# A minibinder on shikimate kinase

## The starting design and how it sat

The target was shikimate kinase from Eubacteriales, an enzyme that phosphorylates shikimate on the route to aromatic amino acids. Structures and binding outcomes alike came from computation; nothing here was measured.

Target sequence: MKKRIVHVFGASGAGTSTLGRALTEYGYTHLDTDDYYWKPTDPMFLASRPKEERVQLLARDIAGCRKCSITGSLTGWGDVFIPQFTLAVWLLTSTNLRIERLERREYERFGERICPGGDMYEEHIRFIEWAKTYDTAIDDSRNRLTHTNWSHLLQCPLIVLDGSRPVEQLVQSVLATL

Starting design, 73 residues: QKRNYIFVESDEVSPEHAKQFMNTFLIILRRKLKKKGYSPEEIEKKVNEYKEIFKKLSPSEVIFLSLELSEEL

Predicted starting complex, target first:
Amino acid sequence: MKKRIVHVFGASGAGTSTLGRALTEYGYTHLDTDDYYWKPTDPMFLASRPKEERVQLLARDIAGCRKCSITGSLTGWGDVFIPQFTLAVWLLTSTNLRIERLERREYERFGERICPGGDMYEEHIRFIEWAKTYDTAIDDSRNRLTHTNWSHLLQCPLIVLDGSRPVEQLVQSVLATL
Amino acid sequence: QKRNYIFVESDEVSPEHAKQFMNTFLIILRRKLKKKGYSPEEIEKKVNEYKEIFKKLSPSEVIFLSLELSEEL
């Protein structure tokens, strides 16, 4: 039986992890790229792993499952996995909605530390300002330009979905394409 | 190998998203033409020709064509 790997990508805050968690109800192990990109510090997001370590860890977890979703961005380090993808999903979500989701998630995770006077406030503001640039940035980070180039490297079908839809509808669109 | 694109119907893809895909294609086009030695005037002429084509397309068609054309560059 052939492995089924669904790669879900898009802007930070687009809903890629939410879709990945929902796909677990259909037997798809959820592999979030943030879990491989970042060292497991408390708080999170303090230090990234070397590229080779990210690849090794993700490859191990892929090998351990029959069906999985890989959610988040792999640009710059995950090219080696492209031949294994069964389906790629690009979620499009407006900047206003993405920022609303990111601010809520950041507060749930870090609380008062990201508020004015907190020790993570400036880092949070820099993250939010960076996240706003997805559609206009021309650098080599997570943005529409790098994701367009990423799409050219894909060897599987690519579907483009509106990430503001209810997650149950997104799941059905993914399953119908598999 | 070519990919098949599967788009949700046009009422689920906003004109704003489509415009952003077109803008990304145009960035890639400008870079490619500049590398090939086209003058700024020649580049802008080509860019405007594509803008006129995109004006006639639905949001889903704009996204599809932007990705197809940028891949061919």

In the model, the binder's first strand ran beside the target strand around L158 to L161, joined by backbone H-bonds from the binder's N4 and I6. Just after that strand, the binder's E12 formed a salt bridge with the target's R165. Helix 1 crossed a mixed surface: H17 and F21 met the target's L92, Q20 H-bonded to its D135 and R144, and T24 and I28 lay against its L145. At the far end of the chain, L67 covered the target's W90, while S70 and E71 reached its H152.

Replacements were tried in sequence on the parent sequence, the best design so far, which changed only when a step gave a better predicted binder.

## Strand 1 and the first look at the helices

The first step was V8W. V8, in strand 1, had rested on the target's L161. The variant was a poorer predicted binder than the parent sequence, which stayed in place. W8 still met L161 and also reached the target's D162, so no contact was visibly lost. The larger side chain may simply have been too bulky there.

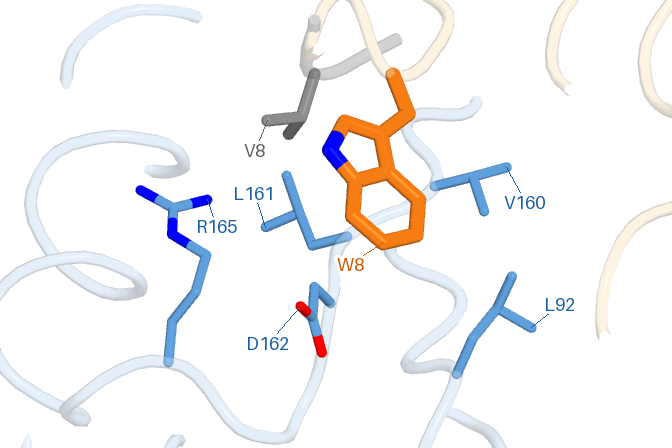
Close-up of V8W, with the old side chain in gray, the new one in orange and target residues, including L161 and D162, in blue. These views use one predicted model apiece and draw its polar contacts as dashes; the text goes by what most predictions agree on, which may be fewer bonds.

The next step, Q20S/I28V/L67I, shortened or reshaped side chains on two helices. Q20 had H-bonded to the target's D135 and R144, I28 had covered L145, and L67 had covered W90. Computed binding went down by a large margin, and the parent sequence was kept. S20 stayed near D135 and R144 but lost the H-bonds, and V28 only grazed L145. I67 kept W90 and gained a backbone H-bond to H152, while S70 lost its own H-bond to that histidine. Smaller side chains probably gave up useful contact, but the step cannot say which replacement mattered most.

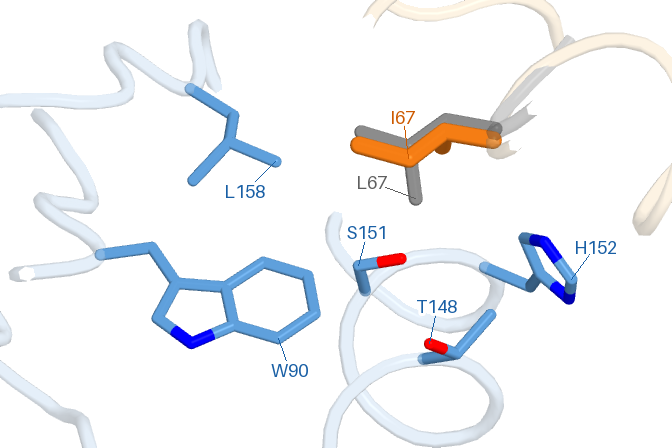
Close-up of L67I, near the target's W90 and H152.

E71R came alone. E71, near the end of helix 3, had touched the target's H152 and H-bonded to it through its backbone. The variant was a better predicted binder and became the parent sequence. R71 kept both interactions, and Q20 lost its H-bond to D135. The charge was reversed, but no new partner appeared, so the contacts do not explain the gain.

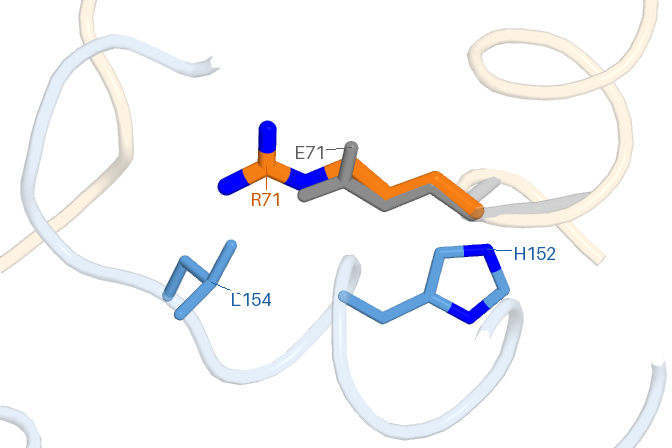
Close-up of E71R, with the target's H152 and L154.

## The loop after strand 1, and the chain ends

E9F/E12D changed two acidic residues in the loop. E9 had lain against the target's L161, and E12 had held its salt bridge with R165. Computed binding stayed about level, so the parent sequence did not change. F9 touched I159 as well as L161, D12 kept the salt bridge and also met D162, and the binder's F7 now reached P157. Aspartate carries the same charge as glutamate, which may be why so little was disturbed.

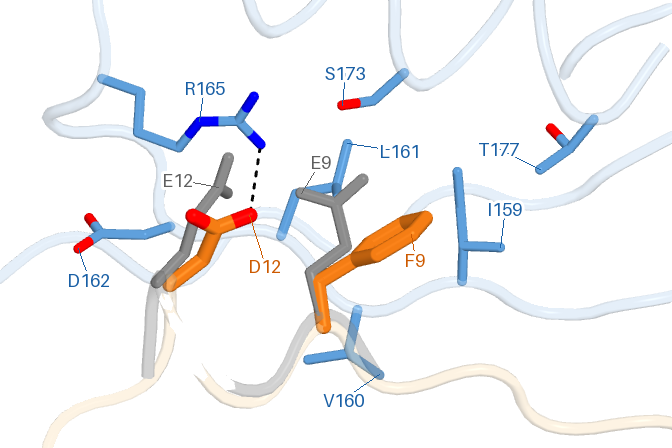
Close-up of E12D and E9F, near the target's L161, D162 and R165.

In Q1P/R3I/L67M, neither Q1 nor R3 had a steady contact in the parent sequence, while L67 covered the target's W90. This was a much poorer predicted binder and was not carried forward. P1 still touched nothing, I3 brushed Q155 and C156, and M67 stayed on W90. The binder's R31 gained an H-bond to the backbone of I138, but S70 again lost its H-bond to H152. That lost polar contact may have contributed, though the replacements cannot be separated.

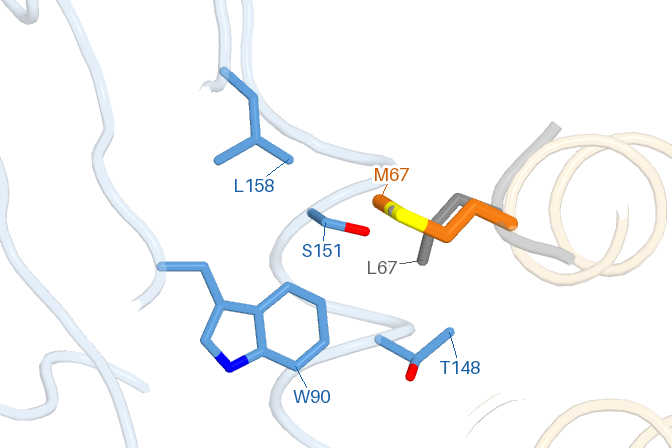
Close-up of L67M, near the target's W90.

R3A/E12Q/R71W followed. R3 had no steady contact, E12 paired with the target's R165, and R71 sat against H152 with its backbone H-bond. The result was a poorer predicted binder, and the parent sequence held. There were gains: W71 kept the backbone H-bond and added contact and an H-bond to S151, Q12 H-bonded to R165, E9 formed a salt bridge with R165, and Q20 H-bonded to D135 and R144. A3 only brushed Q155. S70 lost its H-bond to H152, the one visible loss that might have weighed against the rest.

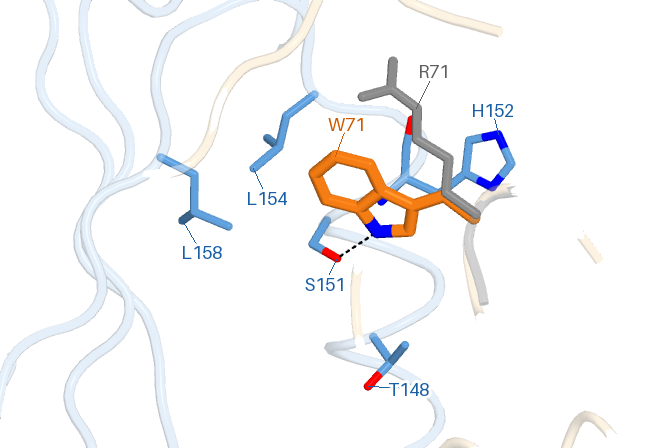
Close-up of R71W, near the target's S151 and H152.

E9I was tested by itself. E9 had touched the target's L161. Predicted binding hardly moved, and the parent sequence remained. I9 made only slight contact with V160. With E12 still present to pair with R165, the charge at position 9 may have been dispensable.

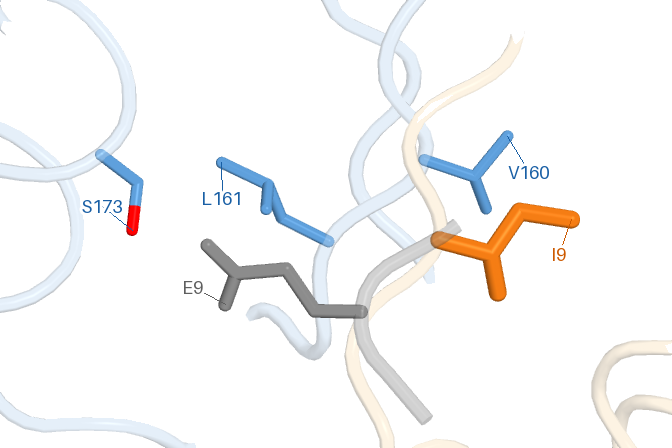
Close-up of E9I, with the target's V160, L161 and S173.

## The middle of helix 1 and the end of helix 3

E12G/T24V removed E12, the salt-bridge partner of the target's R165, and altered T24, which lay against R144, L145 and T148. Computed binding went up, and this variant became the parent sequence. V24 kept the same neighbors, and G12 only skimmed D162. E9 now formed the salt bridge with R165, and I6 settled on L158. Valine may suit the nonpolar L145 better than threonine, but the gain belongs to the pair of replacements.

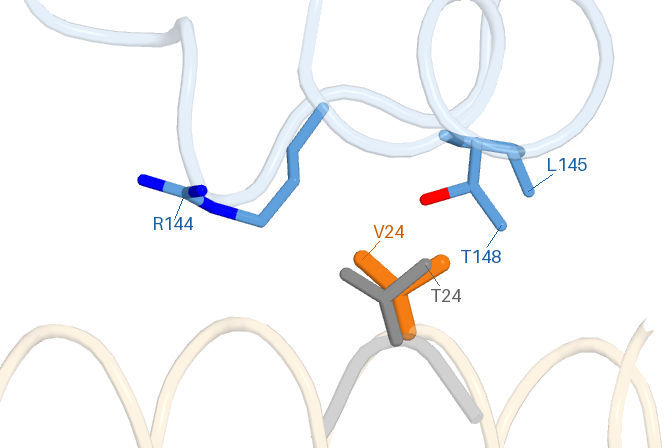
Close-up of T24V, near the target's R144, L145 and T148.

V24Y then tested the same spot alone, where V24 met the target's R144, L145 and T148. It was a far poorer predicted binder, and the parent sequence stayed. The model could not place the variant reliably, so its contacts cannot be read. Tyrosine's size is the likeliest problem.

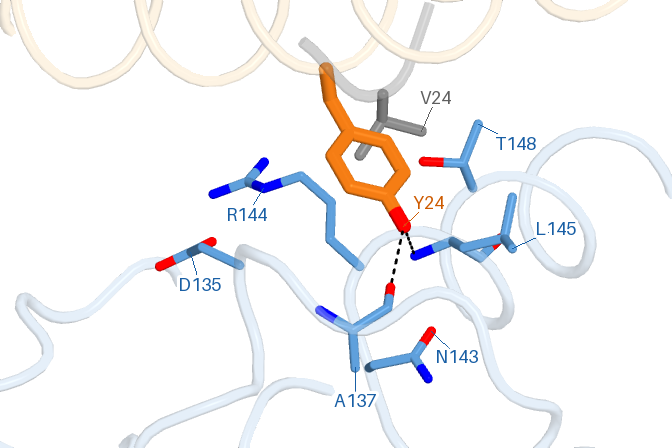
Close-up of V24Y, near the target's R144, L145 and T148.

V24T/S70L restored threonine at position 24 and replaced S70, which had H-bonded to the target's H152. Computed binding went down sharply, and the parent sequence was retained. T24 touched the same residues as V24, while L70 reached H152 only through a backbone H-bond. Leucine's side chain cannot H-bond, which may have hurt beside a histidine.

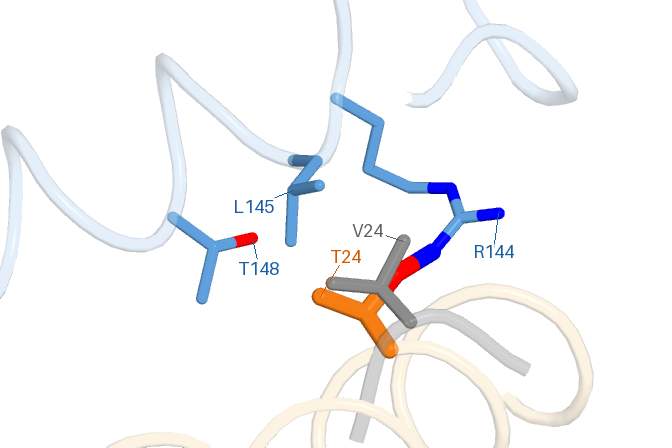
Close-up of V24T, near the target's R144, L145 and T148.

H17I/S70L paired the same leucine with a change at H17, which had lain against the target's L92 and T93. This too was a much poorer predicted binder, so nothing was carried forward. Neither new side chain had a trustworthy position. The loss of serine's polar group is again a plausible factor, but the effect of H17I cannot be isolated.

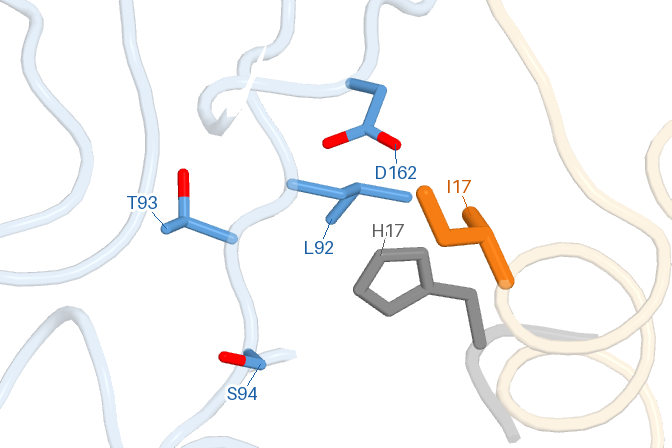
Close-up of H17I, near the target's L92 and T93.

## Back to strand 1 and its approach

I6N/R31E joined a strand residue, I6, which rested on the target's L158, with R31 on helix 1, which grazed I138 and L145. The variant was a far poorer predicted binder, leaving the parent sequence as it was. N6 brushed P157 and L158, and E31 had no steady contact. Y5 and F7 lost backbone H-bonds with L158. F7 moved from I159 to V160, V8 met I159, and I27 met I138. Polar asparagine probably suited this nonpolar strand poorly.

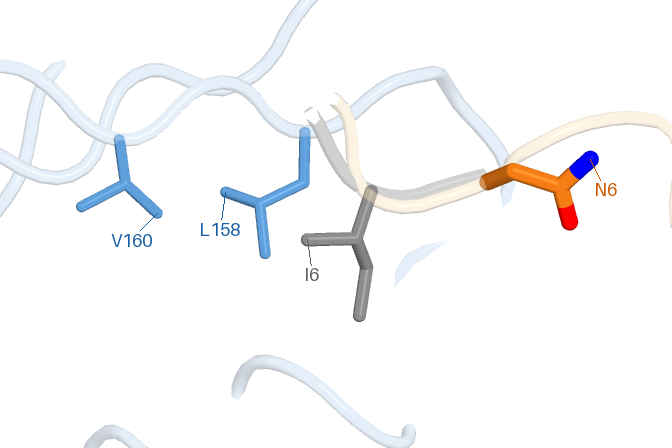
Close-up of I6N, with the target's L158 and V160.

R3Y/R31P changed two lightly engaged residues: R3 skimmed the target's Q155, C156 and P157, and R31 grazed I138 and L145. Computed binding was essentially unchanged, and the parent sequence stayed. Y3 still skimmed Q155 and C156, while P31 touched nothing steadily. There was probably little contact to lose at either position.

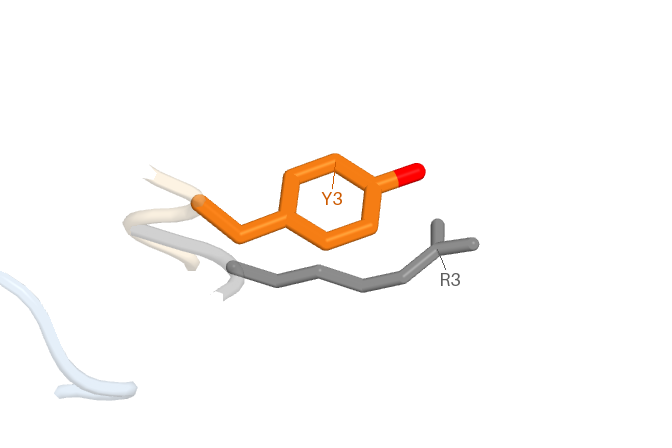
Close-up of R3Y, with no target residue close enough to be drawn.

Y5P/F7I/A18G came next. Y5 had touched the target's P157 and shared a backbone H-bond with L158, F7 had lain on I159 with backbone H-bonds to L158 and V160, and A18 had no steady contact. This was a better predicted binder and became the parent sequence. P5 and I7 preserved those interactions, and G18 still touched nothing. I6 drew away from L158, but N4 now met Q155 and C156 and H-bonded to the backbone of C156. That new polar anchor may explain the gain, which cannot be assigned to any one replacement.

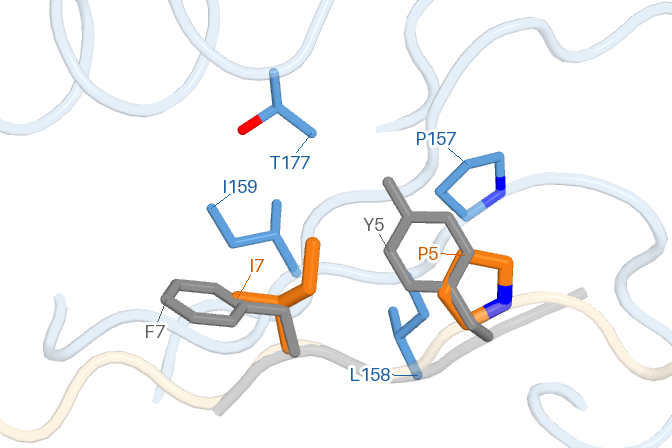
Close-up of F7I and Y5P, near the target's P157, L158 and I159.

I6W/V8Y/R71S altered I6, which brushed the target's L158, V8, which lay on V160, and R71, which met H152 and H-bonded to it through its backbone. Computed binding fell steeply, and the parent sequence was kept. None of the new side chains could be placed dependably. Two bulky aromatics on one short strand may have been too large, though R71S could also have contributed.

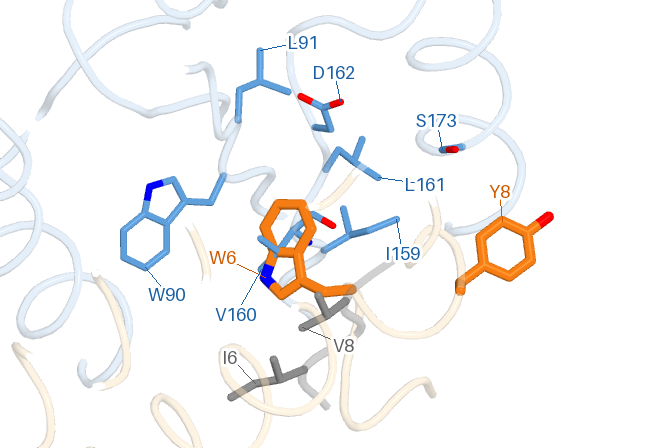
Close-up of I6W and V8Y, the variant laid onto the earlier design's pose, near the target's V160 and L161.

The overall best was therefore the Y5P/F7I/A18G variant, which also carried E71R, E12G and T24V. It was a far better predicted binder than the starting design.

Final design: QKRNPIIVESDGVSPEHGKQFMNVFLIILRRKLKKKGYSPEEIEKKVNEYKEIFKKLSPSEVIFLSLELSREL

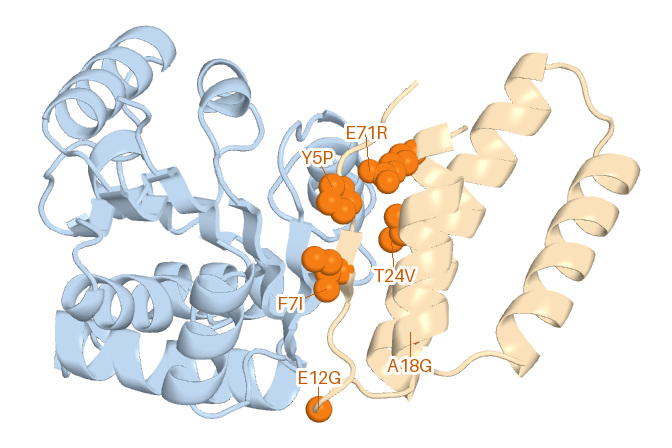
The whole final complex, with the target in pale blue, the binder in pale orange and the side chains that differ from the start as orange spheres.

## What this target wanted from a binder

The predictions favored a nonpolar strand beside the target's L158 to L161. Valine at position 8 did better than tryptophan, and isoleucine at position 7 was part of a gain. Asparagine or tryptophan at position 6 appeared only in much poorer combinations.

On helix 1, position 24 favored a compact side chain: valine arrived with a gain, and tyrosine alone was strongly disfavored. Keeping Q20 for D135 and R144, and I28 for L145, was the safer choice, though their replacements were tested only together.

At helix 3, L67 covered W90, and both isoleucine and methionine there came in much poorer combinations. S70 was best left polar to H-bond with H152, since leucine accompanied large losses in different company. Arginine at position 71 improved on glutamate by itself, for reasons the contacts leave open.

The target's R165 called for a nearby acid. In the final design E9 and D11 filled that role, so the earlier tolerance for E9F and E9I, seen while position 12 was still acidic, may no longer hold. Positions 3 and 31 accepted tyrosine and proline together with little effect, making them poor places to look for large gains. Above all, the predictions advised against bulky aromatics at positions 8 and 24.